Biochemist: The target is 3-mercaptopyruvate sulfurtransferase from Chryseobacterium: MTPIISAFDLKNLTENLVILDARAGKDAYHNYLIKHIKEARFIDLDKDLAEIGEDAAFGGRHPLPNIKKFGETISLLGISENSHIVVYDDKNGSNAASRTWWMLKSFGLKNVQVLDGGIQIAEKEGLKFSSGEETFQKSELLKTKNWLLPISSL

The starting minibinder is: MISLEELFEFYIERFSYADSDDERKELYRELAERIRENFPDDPHARALAEKVAKAAENVEKGPPRTLREFLEILEEYFERLEEEEEEEERRRR

In silico complex, binder last:
Amino acid sequence: MTPIISAFDLKNLTENLVILDARAGKDAYHNYLIKHIKEARFIDLDKDLAEIGEDAAFGGRHPLPNIKKFGETISLLGISENSHIVVYDDKNGSNAASRTWWMLKSFGLKNVQVLDGGIQIAEKEGLKFSSGEETFQKSELLKTKNWLLPISSL
Amino acid sequence: MISLEELFEFYIERFSYADSDDERKELYRELAERIRENFPDDPHARALAEKVAKAAENVEKGPPRTLREFLEILEEYFERLEEEEEEEERRRR
Repeated sequence: MTPIISAFDLKNLTENLVILDARAGKDAYHNYLIKHIKEARFIDLDKDLAEIGEDAAFGGRHPLPNIKKFGETISLLGISENSHIVVYDDKNGSNAASRTWWMLKSFGLKNVQVLDGGIQIAEKEGLKFSSGEETFQKSELLKTKNWLLPISSL
Repeated sequence: MISLEELFEFYIERFSYADSDDERKELYRELAERIRENFPDDPHARALAEKVAKAAENVEKGPPRTLREFLEILEEYFERLEEEEEEEERRRR
């Protein structure tokens, strides 16, 4: 699967679609509540990484705890093994969306794409938008097939 | 010694803080140099460094840009990892 999707092609996706808003920074969640691509779910990867850092005393020696926390985030976002995941940010897909893509791929999810041009191009191309929180069902916890996330003790 | 995975993780994070096409171009150049320095005798790493260096030349000015070339390089890397795991699984059977 190509790692990039256009806003035009995103408009035509329907099956198993999960859209992730990966905007980062102190105002990111507030900006999400103001306006986001319709049905997009908010992900704060910096928060998840900070929680992983709390286990720094174990370094890469206990990779299961790090992947377990990320797997819980995946479940809370309602992502399943068959989900078609599209991630966007507000930096043309070159910022937190690309980092989120890396983490999802490293977790073992295969159908992951970054939205070309981010939220700004989505708006110009006429995607629908919403405000407030979205409702969705969480999924069962996923198990990775492999450790694709780098494990280093430098 | 740093692994290729560690270099990729380090640079995907640095790309996430880049604010201009000039910064992104410089990050591609730095990554290509770091691959060459750390894996000078690895033909696969040399080929990868060449792709990364060409990505710096393709940083386009104008409408918003995604890190297309970098993500495509990483996707090929993940596909190779999956093929290697499938081969190892077959050998165990």

Where do they meet?

Structural biologist: Binder helices 1 and 4 lie against target W101 and W102, with S94, N95, K105, P3, I4 and D116 around them. Structures and outcomes alike are computed, not measured. Each mutant is built on and compared with the reference, the best design so far.

Biochemist: Suppose the binder has F to M at position 78. Is it a poorer binder?

Structural biologist: Yes, it is predicted to be poorer. On helix 4, F78 rests against target W101, W102, K105 and S106, while methionine keeps only K105. The binder shifts and helix 1 loses contacts too, suggesting that the broad ring helps seat both helices.

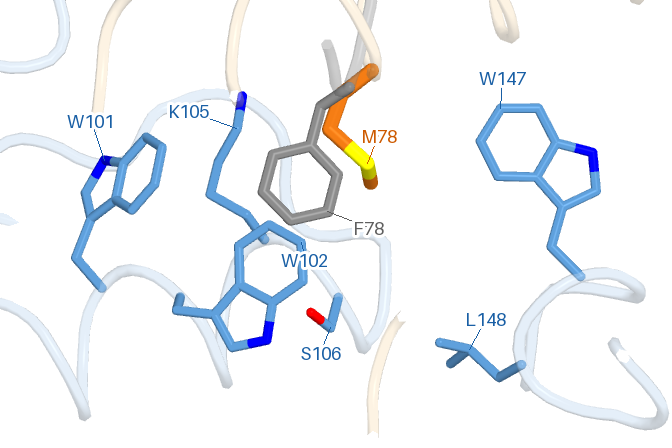
F to M at position 78 near target W101, W102, K105 and S106, with the old side chain gray, the new one orange and target residues blue. Each close-up shows one of several predicted models, with close polar atoms joined by dashes; only those that persist from model to model count as bonds in the text.

Biochemist: With R to W at position 68, should we expect improvement?

Structural biologist: No, expect no meaningful change, so R68 stays. Tryptophan on helix 4 still touches target I4 and D116 but cannot form the salt bridge to D116. The binder moves to meet target R61, G59 and L149, which may compensate.

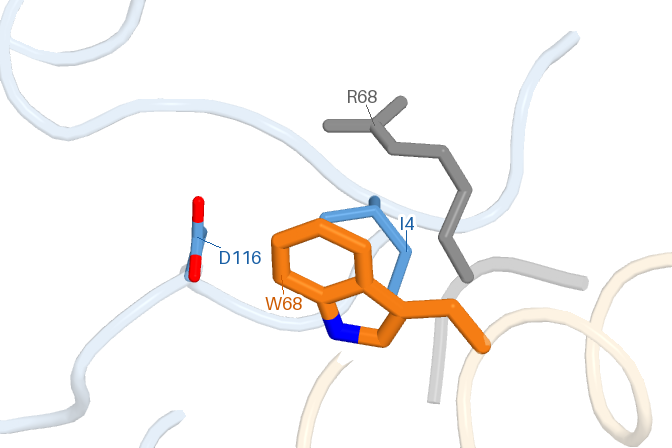
R to W at position 68, beside target I4 and D116.

Biochemist: What would you expect A to S at position 47 to do to binding?

Structural biologist: Strengthen it, by the prediction, and this becomes the reference. Neither residue, on helix 3, holds a contact with the target. The binder shifts and its E5 trades target P150 for W102, but the contacts don't explain the gain.

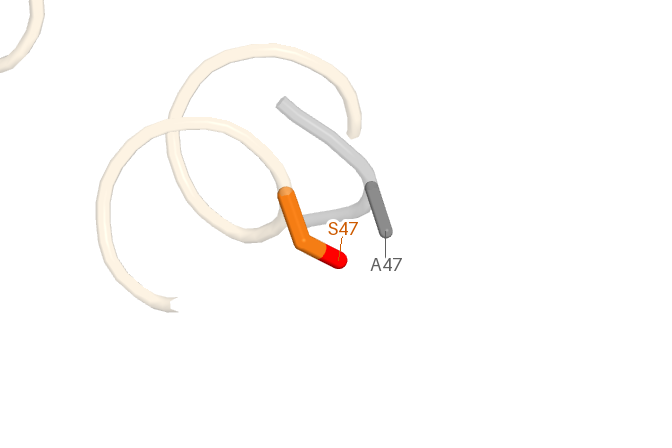
A to S at position 47, with no target residue close enough to draw.

Biochemist: Is E to F at position 5, with E to L at position 85, better, worse or the same?

Structural biologist: Worse, as modelled. On helix 1, F5 keeps target W102 and adds L64 and L149, while L85 on helix 4 grazes target L148. But the binder moves, its S16 and Y77 losing their packing against target N95 and W102. Neither swap can be blamed alone.

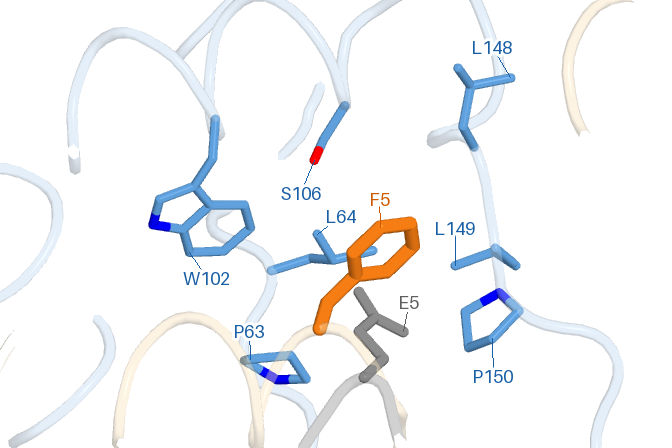
E to F at position 5, near target L64, W102 and L149.

Biochemist: Does I to E at position 12, with L to N at position 67, make a weaker or stronger partner?

Structural biologist: Far weaker, the prediction says. On helix 1, E12 gains a hydrogen bond to target W102 but loses R99. On helix 4, N67 lets go of target G93 and S94, and the binder shifts. Burying a carboxylate may be costly, as may losing that packing.

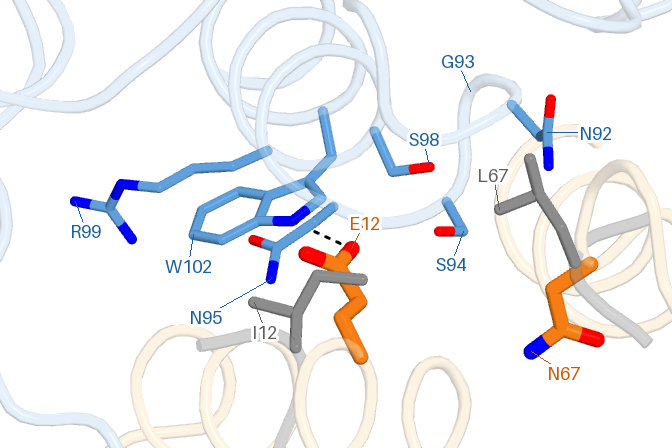
I to E at position 12 and L to N at position 67, near target G93, S94, R99 and W102.

Biochemist: Before I order E to S at position 9 with F to L at position 15, does the pair hurt binding?

Structural biologist: No, it is predicted to help, and both helix 1 swaps are kept. S9 stays against target W102 and adds a hydrogen bond to it, while L15 gives up a faint touch on target S94. Binder Y17 also gains a hydrogen bond to target D46. A small hydroxyl may suit the indole's edge, though neither swap is isolated.

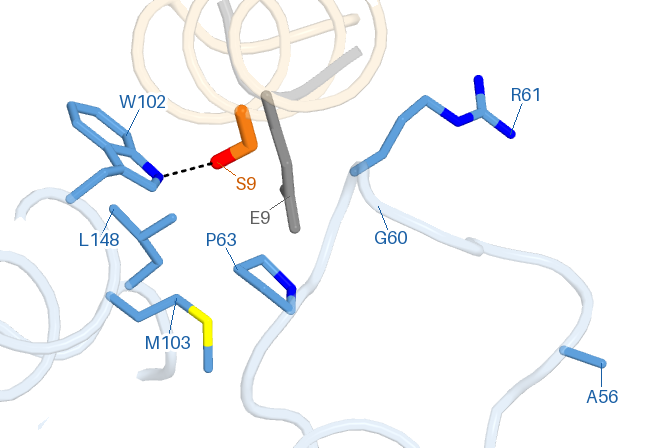
E to S at position 9, near target R61, P63 and W102.

Biochemist: Suppose we have E to D at position 13 and L to F at position 71. Is the binder poorer?

Structural biologist: Yes, much poorer in the prediction. On helix 1, the shorter D13 keeps the salt bridge to target R99 but no longer lies against it. On helix 4, F71 keeps target P3, I4, W101 and V114 and adds S98. The ring may be too bulky, or the aspartate too short.

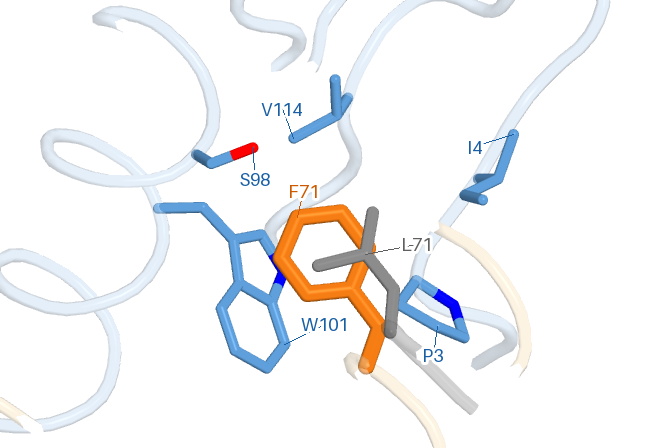
L to F at position 71, among target P3, I4, S98, W101 and V114.

Biochemist: Should we expect improvement from P to R at position 64 with E to V at position 85?

Structural biologist: Yes, improvement is expected, and both helix 4 swaps join the reference. Proline only brushes target D116, whereas arginine forms a salt bridge with it and lies against N92 and G117. V85 loses glancing contacts with target K145 and N146.

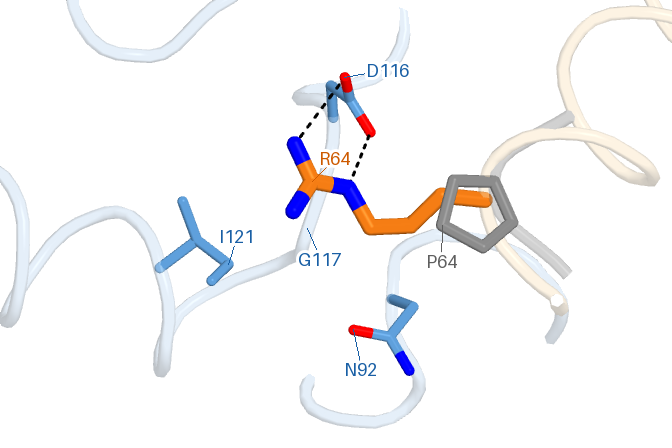
P to R at position 64, near target N92, D116 and G117.

Biochemist: What should R to P at position 64 do by itself?

Structural biologist: Weaken predicted binding, so R64 stays. The salt bridge and the contacts with target N92 and G117 disappear, and helix 4 loses packing against target L149. Since binder V85 remains, this isolates arginine's advantage over proline.

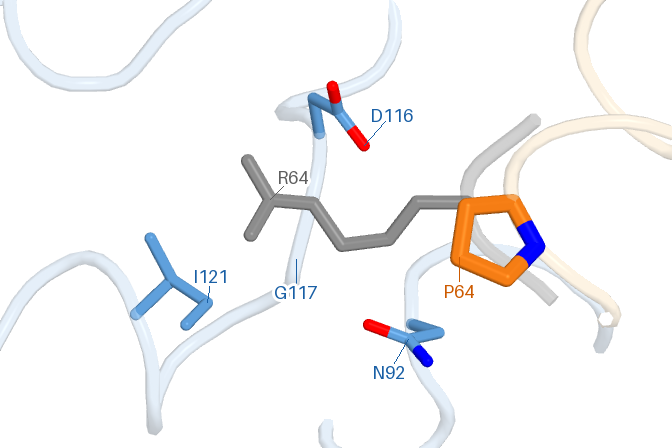
R to P at position 64, near target N92, D116 and G117.

Biochemist: How does F to W at position 10, with L to Y at position 74, compare with the reference?

Structural biologist: Far worse, as computed. On helix 1, W10 just reaches target A57, where phenylalanine has no lasting contact. On helix 4, Y74 meets target W101 and W102 as leucine does. Crowding is possible, but the contacts don't explain so large a decline.

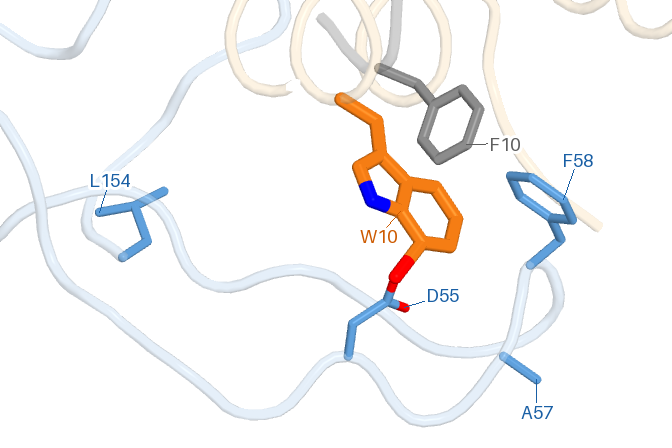
F to W at position 10, near target A57 and F58.

Biochemist: Is the mutant with L to T at position 67 a weaker or stronger partner?

Structural biologist: Neither, as predicted, so the reference stands. Threonine keeps target S94 and loses I4 and G93, while binder L71 and E75 gain target S98 and W101. Leucine's full bulk seems dispensable.

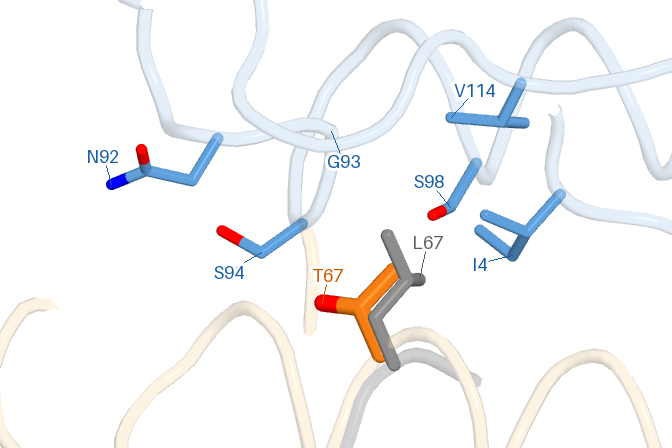
L to T at position 67, near target I4, G93 and S94.

Biochemist: Before I order I to V at position 12, L to T at position 67 and E to R at position 89 together, do they hurt binding?

Structural biologist: No, they are expected to help, and all are carried forward. V12 keeps target R99 and W102, T67 again keeps only target S94, and position 89 on helix 4 stays out of contact. Binder Y17 gains a hydrogen bond to target D46, binder A18's backbone to target N95, and binder R24 to the backbone of target S94. Smaller side chains may let these form, but no single swap earns the credit.

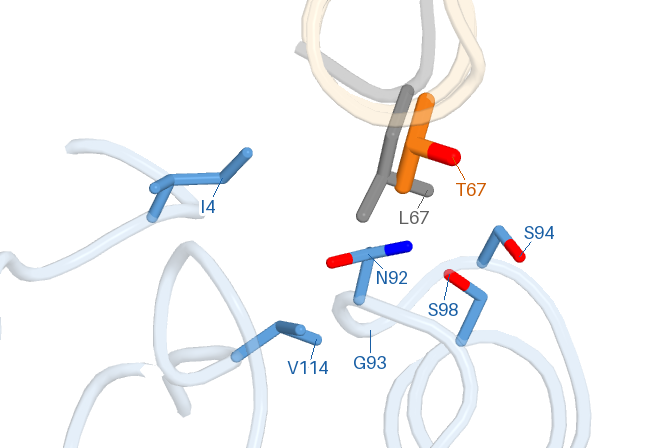
L to T at position 67 in the combined mutant, near target I4, G93 and S94.

Biochemist: Suppose we combine E to Y at position 6, F to E at position 8 and Y to N at position 77. Is that poorer?

Structural biologist: Yes, it is modelled as poorer. On helix 1, Y6 trades a faint touch on target F58 for others on P63 and S153, while E8 stays against target W102 and hydrogen-bonds to it. But W102 loses its hydrogen bond from binder S9 and its packing against binder positions 74 and 77 on helix 4. That tryptophan probably prefers mostly nonpolar neighbours.

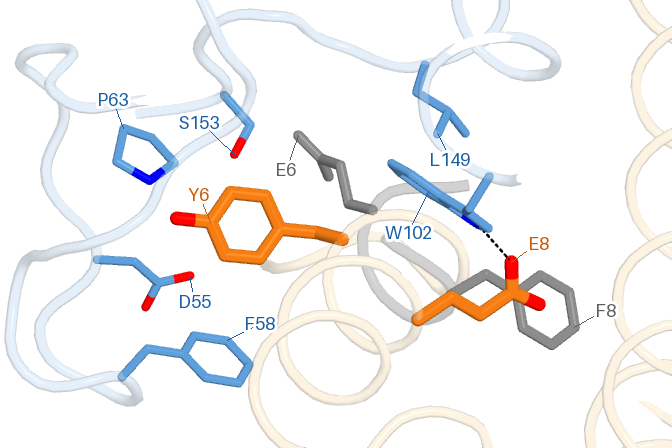
E to Y at position 6 and F to E at position 8, near target F58, P63, W102 and S153.

Biochemist: Would F to I at position 10 improve the binder?

Structural biologist: No, expect about the same, so F10 stays. In this reference it rests on target F58. Isoleucine loses that contact, as does binder I2, so this edge seems to contribute little.

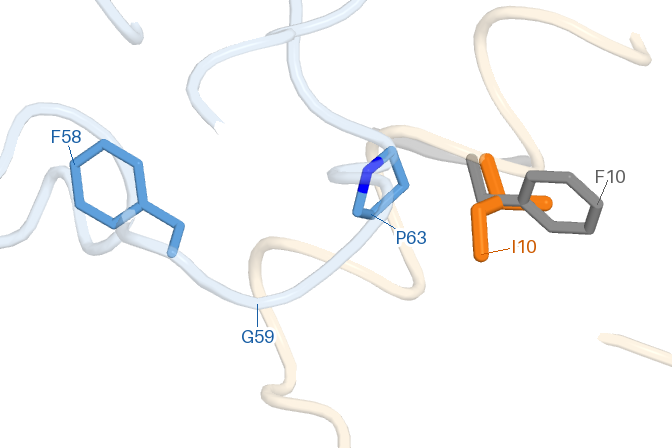
F to I at position 10, near target F58, G59 and P63.

Biochemist: What do you expect from V to I at position 12 with R to P at position 64?

Structural biologist: Weaker predicted binding. I12 touches target R99 and W102 as valine does, but P64 gives up the salt bridge to target D116, and binder R24 loses its hydrogen bond to target S94. This fits the earlier proline result and leaves isoleucine's share unknown.

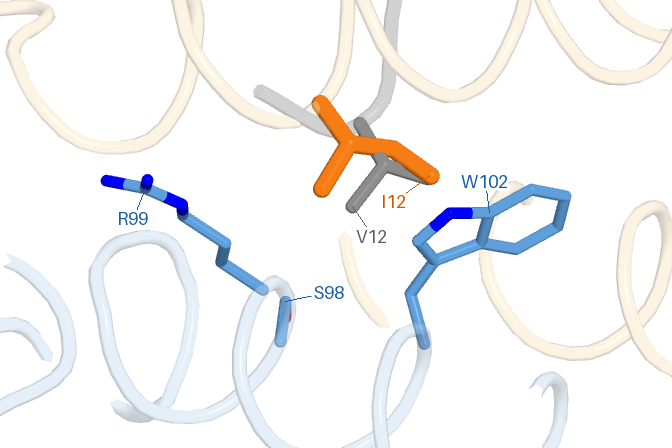
V to I at position 12, near target S98, R99 and W102.

Biochemist: Which design is best overall?

Structural biologist: The reference carrying S9, V12, L15, S47, R64, T67, V85 and R89, predicted to be far better than the start: MISLEELFSFYVERLSYADSDDERKELYRELAERIRENFPDDPHARSLAEKVAKAAENVEKGPRRTTREFLEILEEYFERLEEEVEEERRRRR

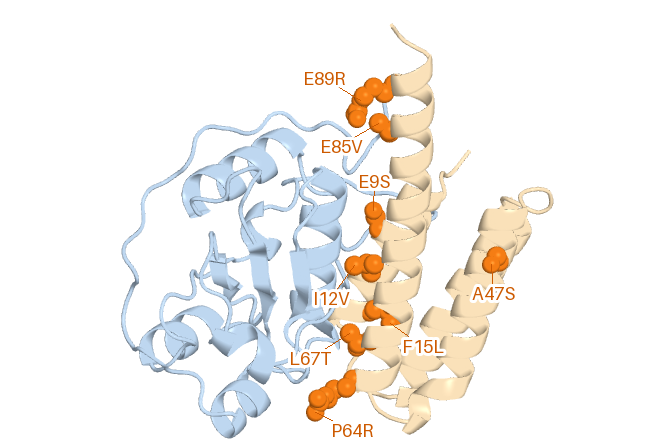
The final complex, with the target pale blue, the binder pale orange and side chains that differ from the start as orange spheres.

Biochemist: What does this target want from a binder?

Structural biologist: The predictions favor nonpolar cover for target W101 and W102, with an aromatic ring at binder position 78, alongside F8, L71, L74 and Y77. They favor arginine at binder position 64, facing target D116. From combined swaps, and so less certainly, they favor a small hydroxyl at binder position 9, a compact nonpolar residue at 12, and glutamate at 13 against target R99, with hydrogen bonds around target S94 and N95. Binder position 67 accepts leucine or threonine.

In the binder, they disfavor methionine at 78 and proline at 64, along with combinations that put carboxylates at 8 or 12, or aromatic rings in place of the leucines at 71 or 74.